# Side-chain swaps in a minibinder against a Prevotella pallens Arm domain protein

The binder covered a largely helical surface of an Arm DNA-binding domain-containing protein from Prevotella pallens. Aromatic and aliphatic side chains lined this surface, with charged groups around its edges and an extended loop alongside. No binder here was made or assayed, so all structures and outcomes are computed.

Target sequence: MNIKRNIIFTLESRKKDGVLIVENVPIRMRVNFASKRIEFTTGYRIDAAKWDADKQRVKNGCSNKLKQPASEINASLLGYYTEVQEIFKKFEVEEIMPTPEQIKEAFNALHKPIEEVKPRKSTPNVFYKAFDEFVRDCRRHQSKCHE

Starting binder, 64 residues: SVEAMVDRLARELSKKELRYIYRSLIGFEIRFMREVRKYYKEEEDLNEFRRMFDESRRELAARL

Predicted complex (target, then binder):
């Protein structure tokens, strides 16, 4: 199975009083597949003048308003790209056609901290303990008792 | 067993919760396998983890 997809990084286009905001602009990751679109925040911002839209990265030698250098930002973007590709490759190996929701939730689960796995005598016990924590975390995410 | 675990989850959780777990499972698997490789060097152990994830995915899908 081969799932056609396109993963790109763009600046979030926003306007204030009809004027395009070009300073401290959020970097977005966009995943297109099966005529559908998923957008993710990258958690990074950059001035538009410091962004190379053709290479989809921060220009060398630049930093953002938080003093984060291009090397840090670009490494994180590559990491996100790689992780999304791993998710799609896993679906291809399993011969499962994913929905946009599956991609989004798999990516979010990939970034959640997992409790440190401690060496144990039995492989199944390690699996079941980690799975129980994963289930508890998923239930907390489904909760509507906050904000 | 994995089947028993999934049967329990299907009894205890809503369909919405069960579906969310299913959708998140591949991401959790990737993260889990990255972590356990630090401690389990034998391919037999890693393959046992992979089989348990494959079984979990099948068992969850069957109930959704």
């Amino acid at each position: 199975m081969n799932i056609k997809r396109n993963i790109i990084f763009t600046l979030e286009s926003r306007k204030k009083d009809g004027v395009l905001i070009v300073e401290n602009v959020p970097i977005r990751m966009r995943v297109n597949f099966a005529s559908k679109r998923i957008e993710f925040t990258t958690g990074y911002r950059i001035d538009a003048a410091k962004w190379d839209a053709d290479k989809q990265r921060v220009k060398n030698g630049c930093s953002n308003k938080l003093k984060q250098p291009a090397s840090e930002i670009n490494a994180s973007l590559l990491g996100y790209y790689t992780e999304v590709q791993e998710i799609f490759k896993k679906f291809e190996v399993e011969e499962i056609m994913p929905t946009p929701e599956q991609i989004k939730e798999a990516f979010n689960a990939l970034h959640k901290p997992i409790e440190e796995v401690k060496p144990r005598k039995s492989t199944p016990n390690v699996f079941y303990k980690a799975f129980d924590e994963f289930v508890r975390d998923c239930r907390r995410h489904q909760s509507k008792c906050h904000e | 067993s994995v089947e028993a675990m999934v049967d329990r989850l299907a009894r205890e959780l809503s369909k919405k919760e069960l579906r969310y777990i299913y959708r998140s499972l591949i991401g959790f698997e990737i993260r889990f396998m990255r972590e356990v490789r630090k401690y389990y060097k034998e391919e037999e152990d890693l393959n046992e983890f992979r089989r348990m994830f494959d079984e979990s995915r099948r068992e969850l899908a069957a109930r959704l």

The binder's second helix supplied much of the interface, flanked by the first and third. Each variant was built on the running best, initially this starting design, and compared with it.

## Met5 to Trp and Tyr39 to Arg

Binder Met5 lay against target Tyr128 and Phe131, while Tyr39 hydrogen-bonded to target Glu116 and rested on Pro119. The swaps made for a worse predicted binder and were dropped. The variant could not be placed reliably, leaving either swap a possible cause.

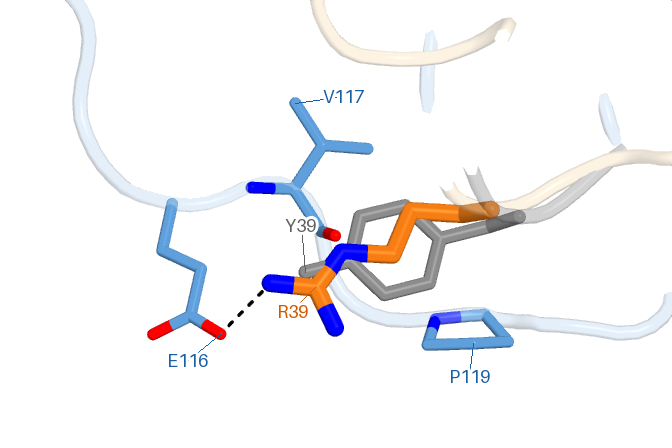
Tyr39 to Arg near target Glu116, Val117 and Pro119, with the old side chain gray, the new one orange and target residues blue. The close-ups each come from a single predicted structure, whose polar contacts are dashed; the description keeps to bonds found in a majority of the models.

## Glu17 to Gln and Glu29 to Asp

Binder Glu17 formed a salt bridge with target Arg139 and touched Gln142; Glu29 paired with target Lys90. The variant's predicted grip was looser, and it was set aside. Its placement was uncertain, but removing one charge and shortening the other's reach may have weakened those pairings.

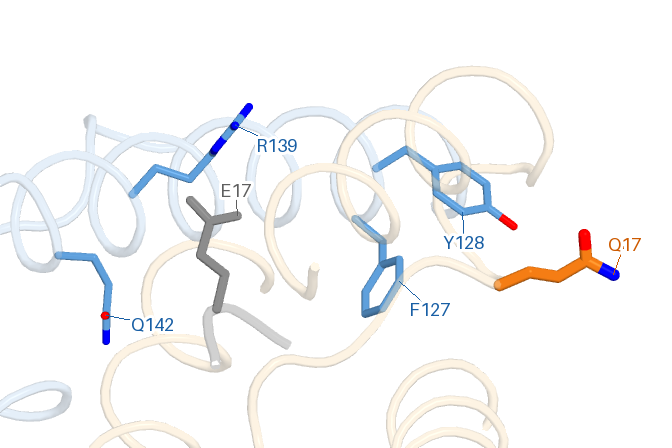
Glu17 to Gln, overlaid on the earlier pose, with target Arg139 and Gln142.

## Lys16 to Arg, Glu35 to Pro and Arg57 to Leu

Binder Lys16 touched target Gln142, Glu35 touched Val117, and Arg57 paired with target Glu94 while sitting near the like-charged Lys90. Predicted affinity fell, and the swaps were discarded. No dependable pose emerged. A helix-disrupting proline and the loss of a salt bridge were both plausible causes.

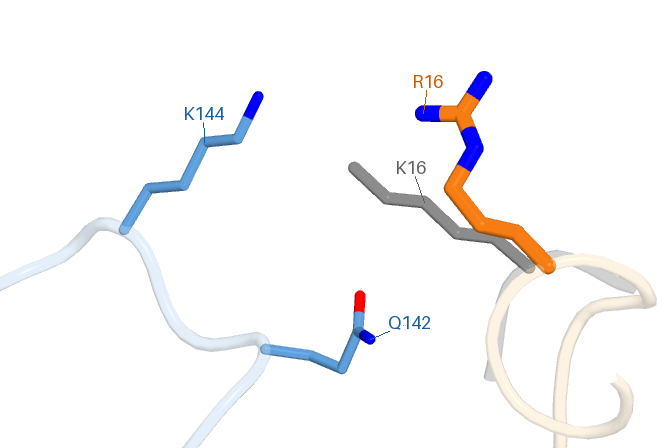
Lys16 to Arg, overlaid on the earlier pose, with target Gln142 and Lys144.

## Arg8 to Gln and Gly27 to Trp

Binder Arg8 formed a salt bridge with target Asp132, and Gly27 grazed target Ala106, Ala109 and Leu110. The variant was expected to bind about equally well and was not kept. Neither new residue held a consistent contact, and binder Tyr20 and Arg23 lost some of theirs. The contacts did not explain this tolerance.

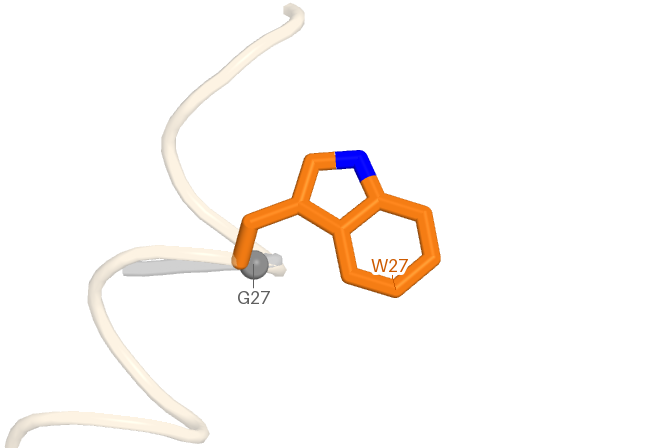
Gly27 to Trp, with the old binder overlaid on the new pose and no target residue near enough to draw.

## Ile21 to Val

Binder Ile21 nestled among target Phe131, Phe134, Val135 and Cys138. Predicted binding after the swap was about the same, and the running best stood. Valine kept Phe134 and Cys138, while binder Leu13 picked up Val135, suggesting that a smaller hydrophobic side chain sufficed.

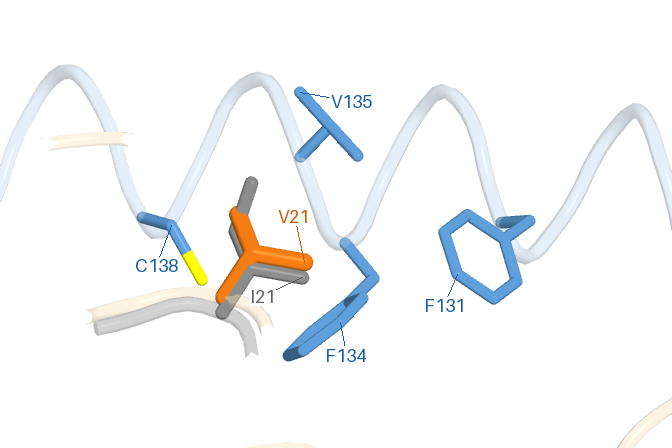
Ile21 to Val among target Phe131, Phe134, Val135 and Cys138.

## Arg23 to Lys and Arg34 to Gln

Binder Arg23 touched target Glu101 and Gln102 and paired with Glu105; Arg34 paired with target Glu83 and Glu86. The swaps left predicted binding essentially unchanged and were not adopted. The pose shifted, and neither replacement engaged the target consistently, so those salt bridges appeared dispensable.

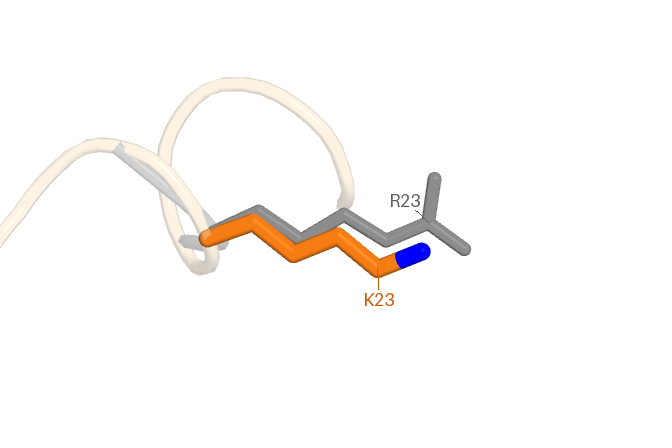
Arg23 to Lys, with the old binder overlaid on the new pose and no target residue near enough to draw.

## Ile21 to Glu

Binder Ile21 still occupied the patch formed by target Phe131, Phe134, Val135 and Cys138. The glutamate variant's modelled grip was looser, and it was rejected. It had no reliable placement. Given that valine was tolerated, the likely cost was burying a charge among nonpolar groups.

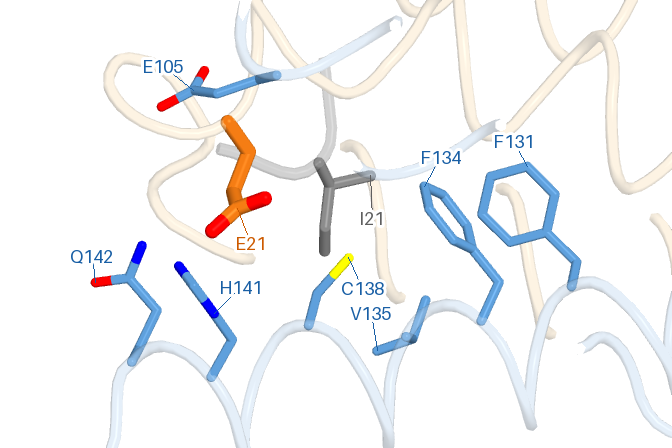
Ile21 to Glu, overlaid on the earlier pose, with target Phe131, Phe134, Val135 and Cys138.

## Met5 to Asp and Tyr20 to Arg

Binder Met5 met target Tyr128 and Phe131, and Tyr20 lay across target Glu105, Cys138, His141 and Gln142. Computed affinity fell, so neither swap was kept. The pose was uncertain. Both swaps put charges in place of large packing groups, and either could have been responsible.

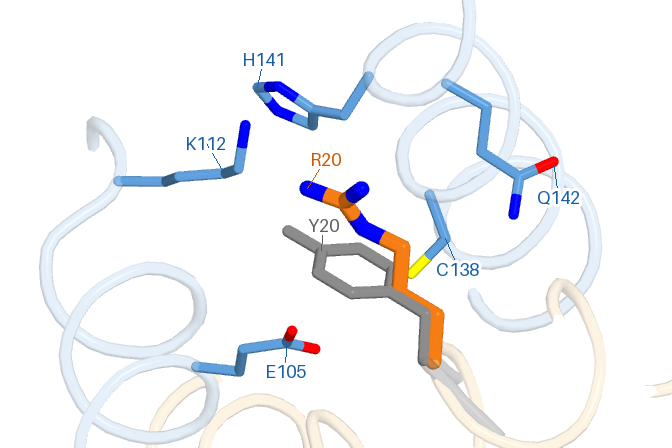
Tyr20 to Arg near target Glu105, Cys138, His141 and Gln142.

## Arg23 to Phe and Ser56 to Thr

Binder Arg23 reached target Glu101, Gln102 and Glu105, while Ser56 touched target Phe131. This variant was predicted to bind better and became the running best. Phe23 gave up the salt bridge but met target Phe91 and Gln102, and Thr56 retained Phe131. Binder Tyr22 also gained target Ile96, though Arg8 lost Asp132. Added nonpolar packing probably helped, but neither swap was isolated.

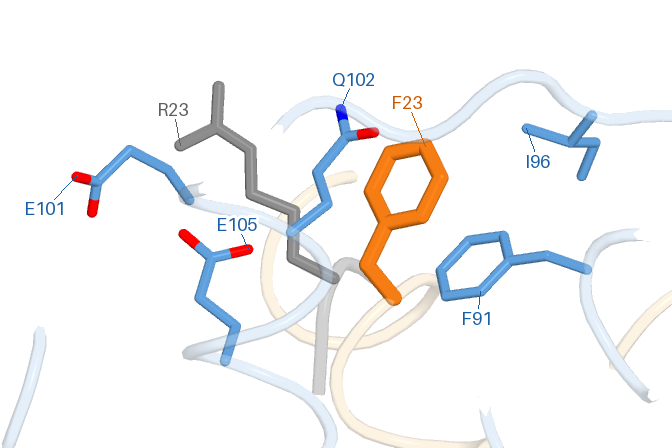
Arg23 to Phe near target Phe91, Ile96, Gln102 and Glu105.

## Ile21 to Val and Arg34 to His

Binder Ile21 now touched target Phe134, Val135 and Cys138, and Arg34 paired with target Glu83. Predicted binding was about the same, and the running best stayed. Val21 kept Phe134 and Cys138, while His34 only brushed target Glu86. Again, the salt bridge at position 34 seemed unnecessary.

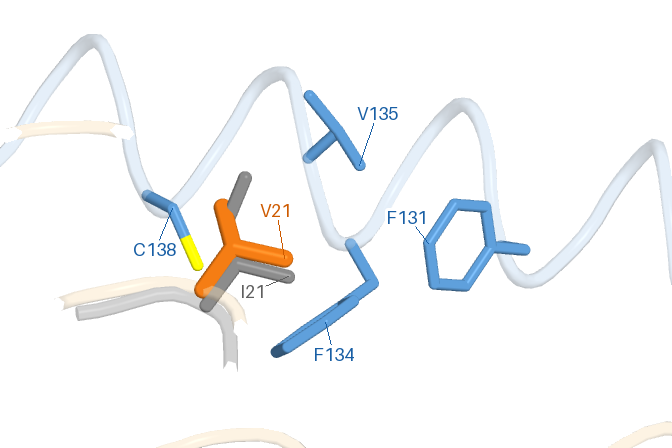
Ile21 to Val beside target Phe131, Phe134, Val135 and Cys138.

## Glu35 to Ile and Tyr39 to Glu

Binder Glu35 and Tyr39 rested on the target loop, at Val117 and Pro119 respectively. The swaps made for a far worse predicted binder and were dropped. Without a trustworthy pose, no contacts explained the fall; losing the ring against Pro119 may have mattered in this setting.

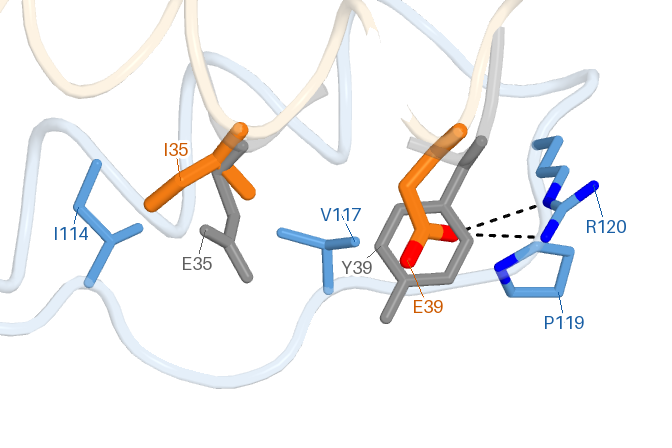
Glu35 to Ile and Tyr39 to Glu near target Ile114, Val117 and Pro119.

## Ile26 to Val and Arg31 to Glu

Binder Ile26 sat among target Ile87, Lys90, Phe91 and Ala106. Arg31 touched target Leu110 and Ile114 and hydrogen-bonded to the Lys112 backbone. The variant's predicted grip was much looser, and it was discarded. It could not be positioned with confidence. Glutamate could not donate arginine's hydrogen bond, and valine may have underfilled its site.

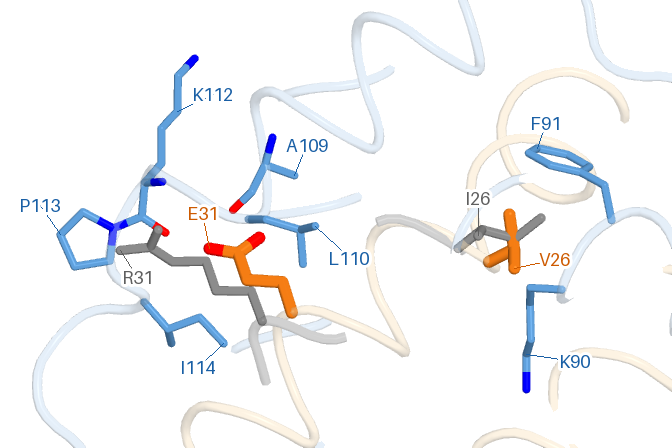
Arg31 to Glu and Ile26 to Val near target Lys90, Phe91, Leu110, Lys112 and Ile114.

## Phe23 to Arg, Ser24 to Asn and Tyr39 to Glu

Binder Phe23 touched target Phe91 and Gln102, Ser24 touched Phe134, and Tyr39 touched Pro119. Predicted affinity fell sharply, and the running best remained. No reliable pose was found. Two rings were removed and asparagine may have crowded target Phe134, but these effects could not be separated.

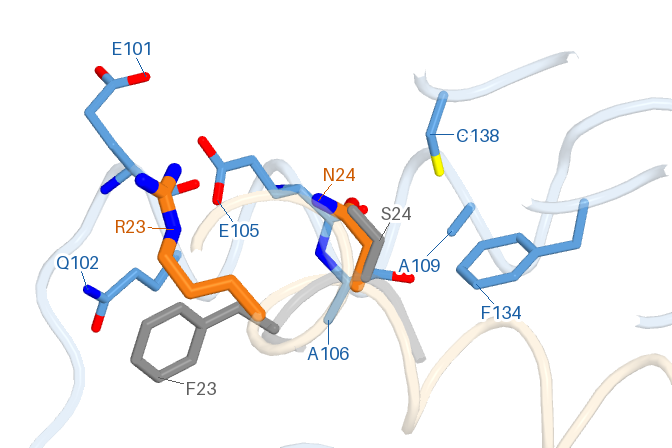
Phe23 to Arg and Ser24 to Asn, overlaid on the earlier pose, with target Gln102, Glu105 and Phe134.

## Ile21 to Val and Glu42 to Lys

Binder Ile21 contacted target Phe134, Val135 and Cys138, whereas Glu42, in a loop, had no lasting partner on the target. The variant was expected to bind better, and both swaps were carried forward. Val21 kept Phe134 and Cys138, and Lys42 remained unengaged. Valine's earlier neutrality hinted at a role for the charge reversal, but the contacts did not explain the gain.

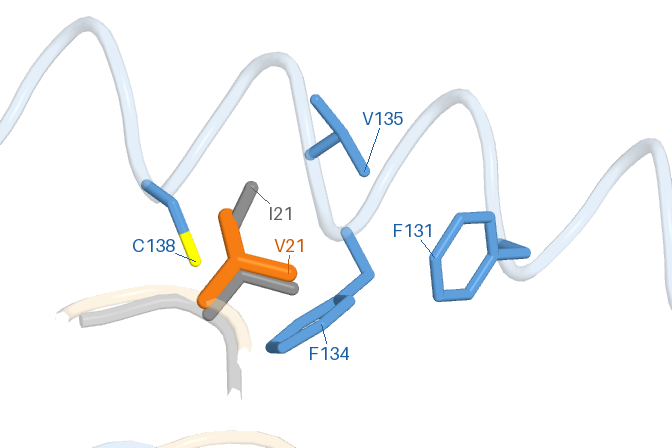
Ile21 to Val with target Phe131, Phe134, Val135 and Cys138.

## Arg34 to His and Tyr39 to Phe

Binder Arg34 paired with target Glu83 and Glu86, and Tyr39 rested on target Pro119. Predicted binding was stronger, making this the running best. His34 held no regular contact, while Phe39 touched both Val117 and Pro119 of the target. A more hydrophobic ring may have suited that loop, although the histidine could also have contributed.

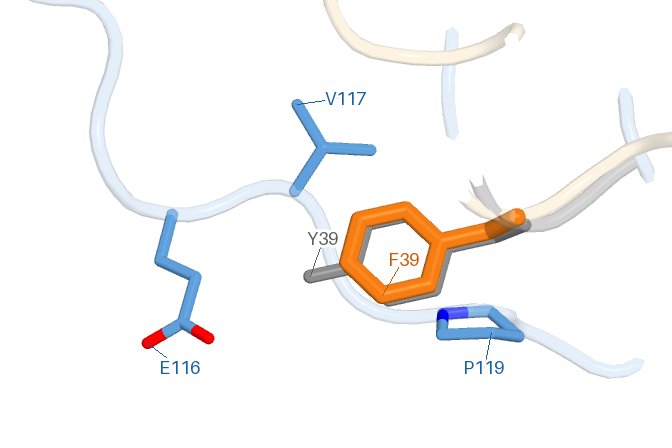
Tyr39 to Phe near target Glu116, Val117 and Pro119.

## Val36 to Ala

Binder Val36 only skimmed target Val117 and Val126. Alanine made for a better predicted binder and was kept. Ala36, along with binder Phe32 and Tyr40, now contacted target Val117, and Phe39 reached Lys118. Phe32 left target Val126 and Phe127, and Tyr40 lost its hydrogen bond to the Arg120 backbone. The smaller side chain probably let the loop settle closer to the helix.

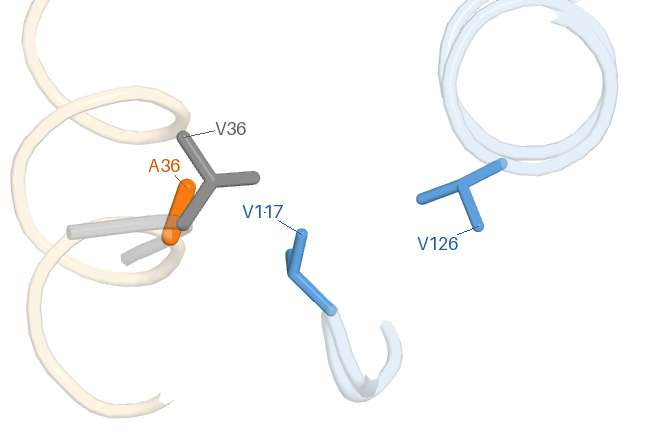
Val36 to Ala near target Val117 and Val126.

## Leu13 to Tyr, Glu35 to Ile and Phe39 to Glu

Binder Leu13 touched target Arg139, Glu35 touched Ile114, and Phe39 spanned Val117, Lys118 and Pro119. The variant's predicted grip was tighter, and it became the running best. Tyr13 kept Arg139 and hydrogen-bonded to the target's Val135 backbone. Ile35 met target Val117, Glu39 retained Val117 and Lys118, and binder Arg31 and Tyr40 gained hydrogen bonds to the loop's backbone.

Ile35 and Glu39 had fared very poorly together earlier. Tyr13 or the intervening swaps, perhaps Ala36 through its effect on the loop, may have made the difference.

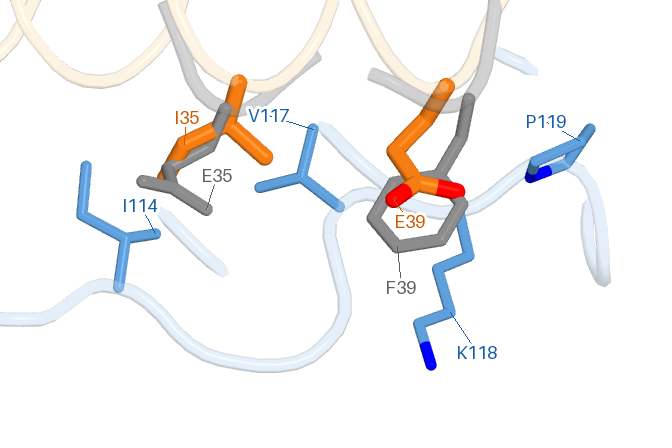
Phe39 to Glu and Glu35 to Ile along target Ile114, Val117, Lys118 and Pro119.

## Glu29 to Asp and Tyr40 to Met

Binder Glu29 paired with target Lys90, while Tyr40 covered target Val117, Lys118 and Pro119 and hydrogen-bonded to the Lys118 backbone. Predicted affinity fell steeply, and the swaps were dropped. The pose became unreliable. Methionine lacked tyrosine's ring and hydroxyl, and Asp29 had now appeared in two weaker variants, though never alone.

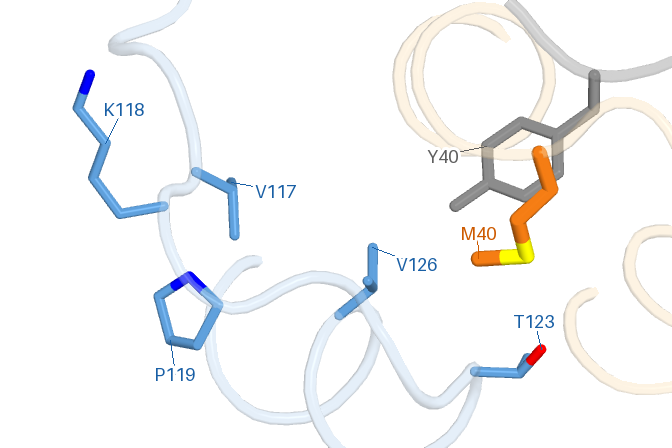
Tyr40 to Met near target Val117, Lys118 and Pro119.

## The resulting design and what the target favors

The best design overall came from the variant that introduced Tyr13, Ile35 and Glu39. It also carried Val21, Phe23, His34, Ala36, Lys42 and Thr56, and was predicted to bind far better than the start, with a confidently modelled interface.

Final binder: SVEAMVDRLAREYSKKELRYVYFSLIGFEIRFMHIARKEYKKEEDLNEFRRMFDETRRELAARL

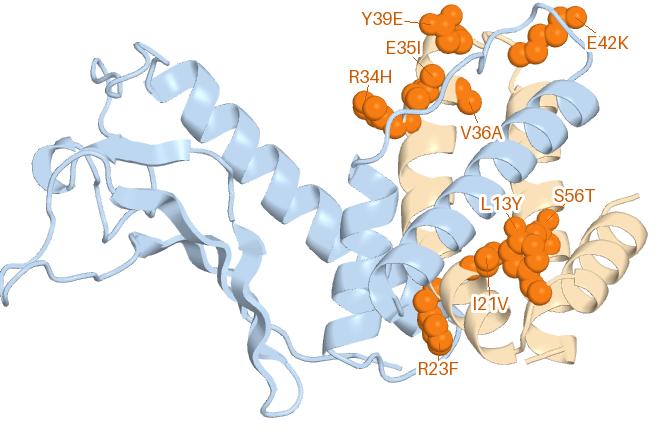
The whole final complex, with the target pale blue, the binder pale orange and side chains that differ from the start as orange spheres.

The predictions favored nonpolar cover for the target's Phe127, Tyr128, Phe131 and Phe134, supplied by binder Met5, Leu9, Val21, Leu25, Phe28, Phe49, Met52 and Phe53. Phe23, Ile26 and Ile30 covered a second patch around target Ile87, Phe91 and Leu110. Many of these positions were never varied, so their support came from contacts alone.

Along the target loop, the models favored a small residue at binder position 36, with Arg31 and Tyr40 hydrogen-bonding to the backbone. Tyr13 made a similar bond at target Val135. The best choices at positions 35 and 39 appeared to depend on the rest of the binder.

Salt bridges seemed unequal in value. Those from binder positions 8, 23 and 34 could be given up, whereas Glu17, Glu29 and Arg57, paired with target Arg139, Lys90 and Glu94, looked worth keeping, although each was changed only alongside other residues. The predictions argued most directly against a negative charge at binder position 21, and more tentatively against proline in the second helix, charges at positions 5 and 20, or replacing Arg31 or Tyr40.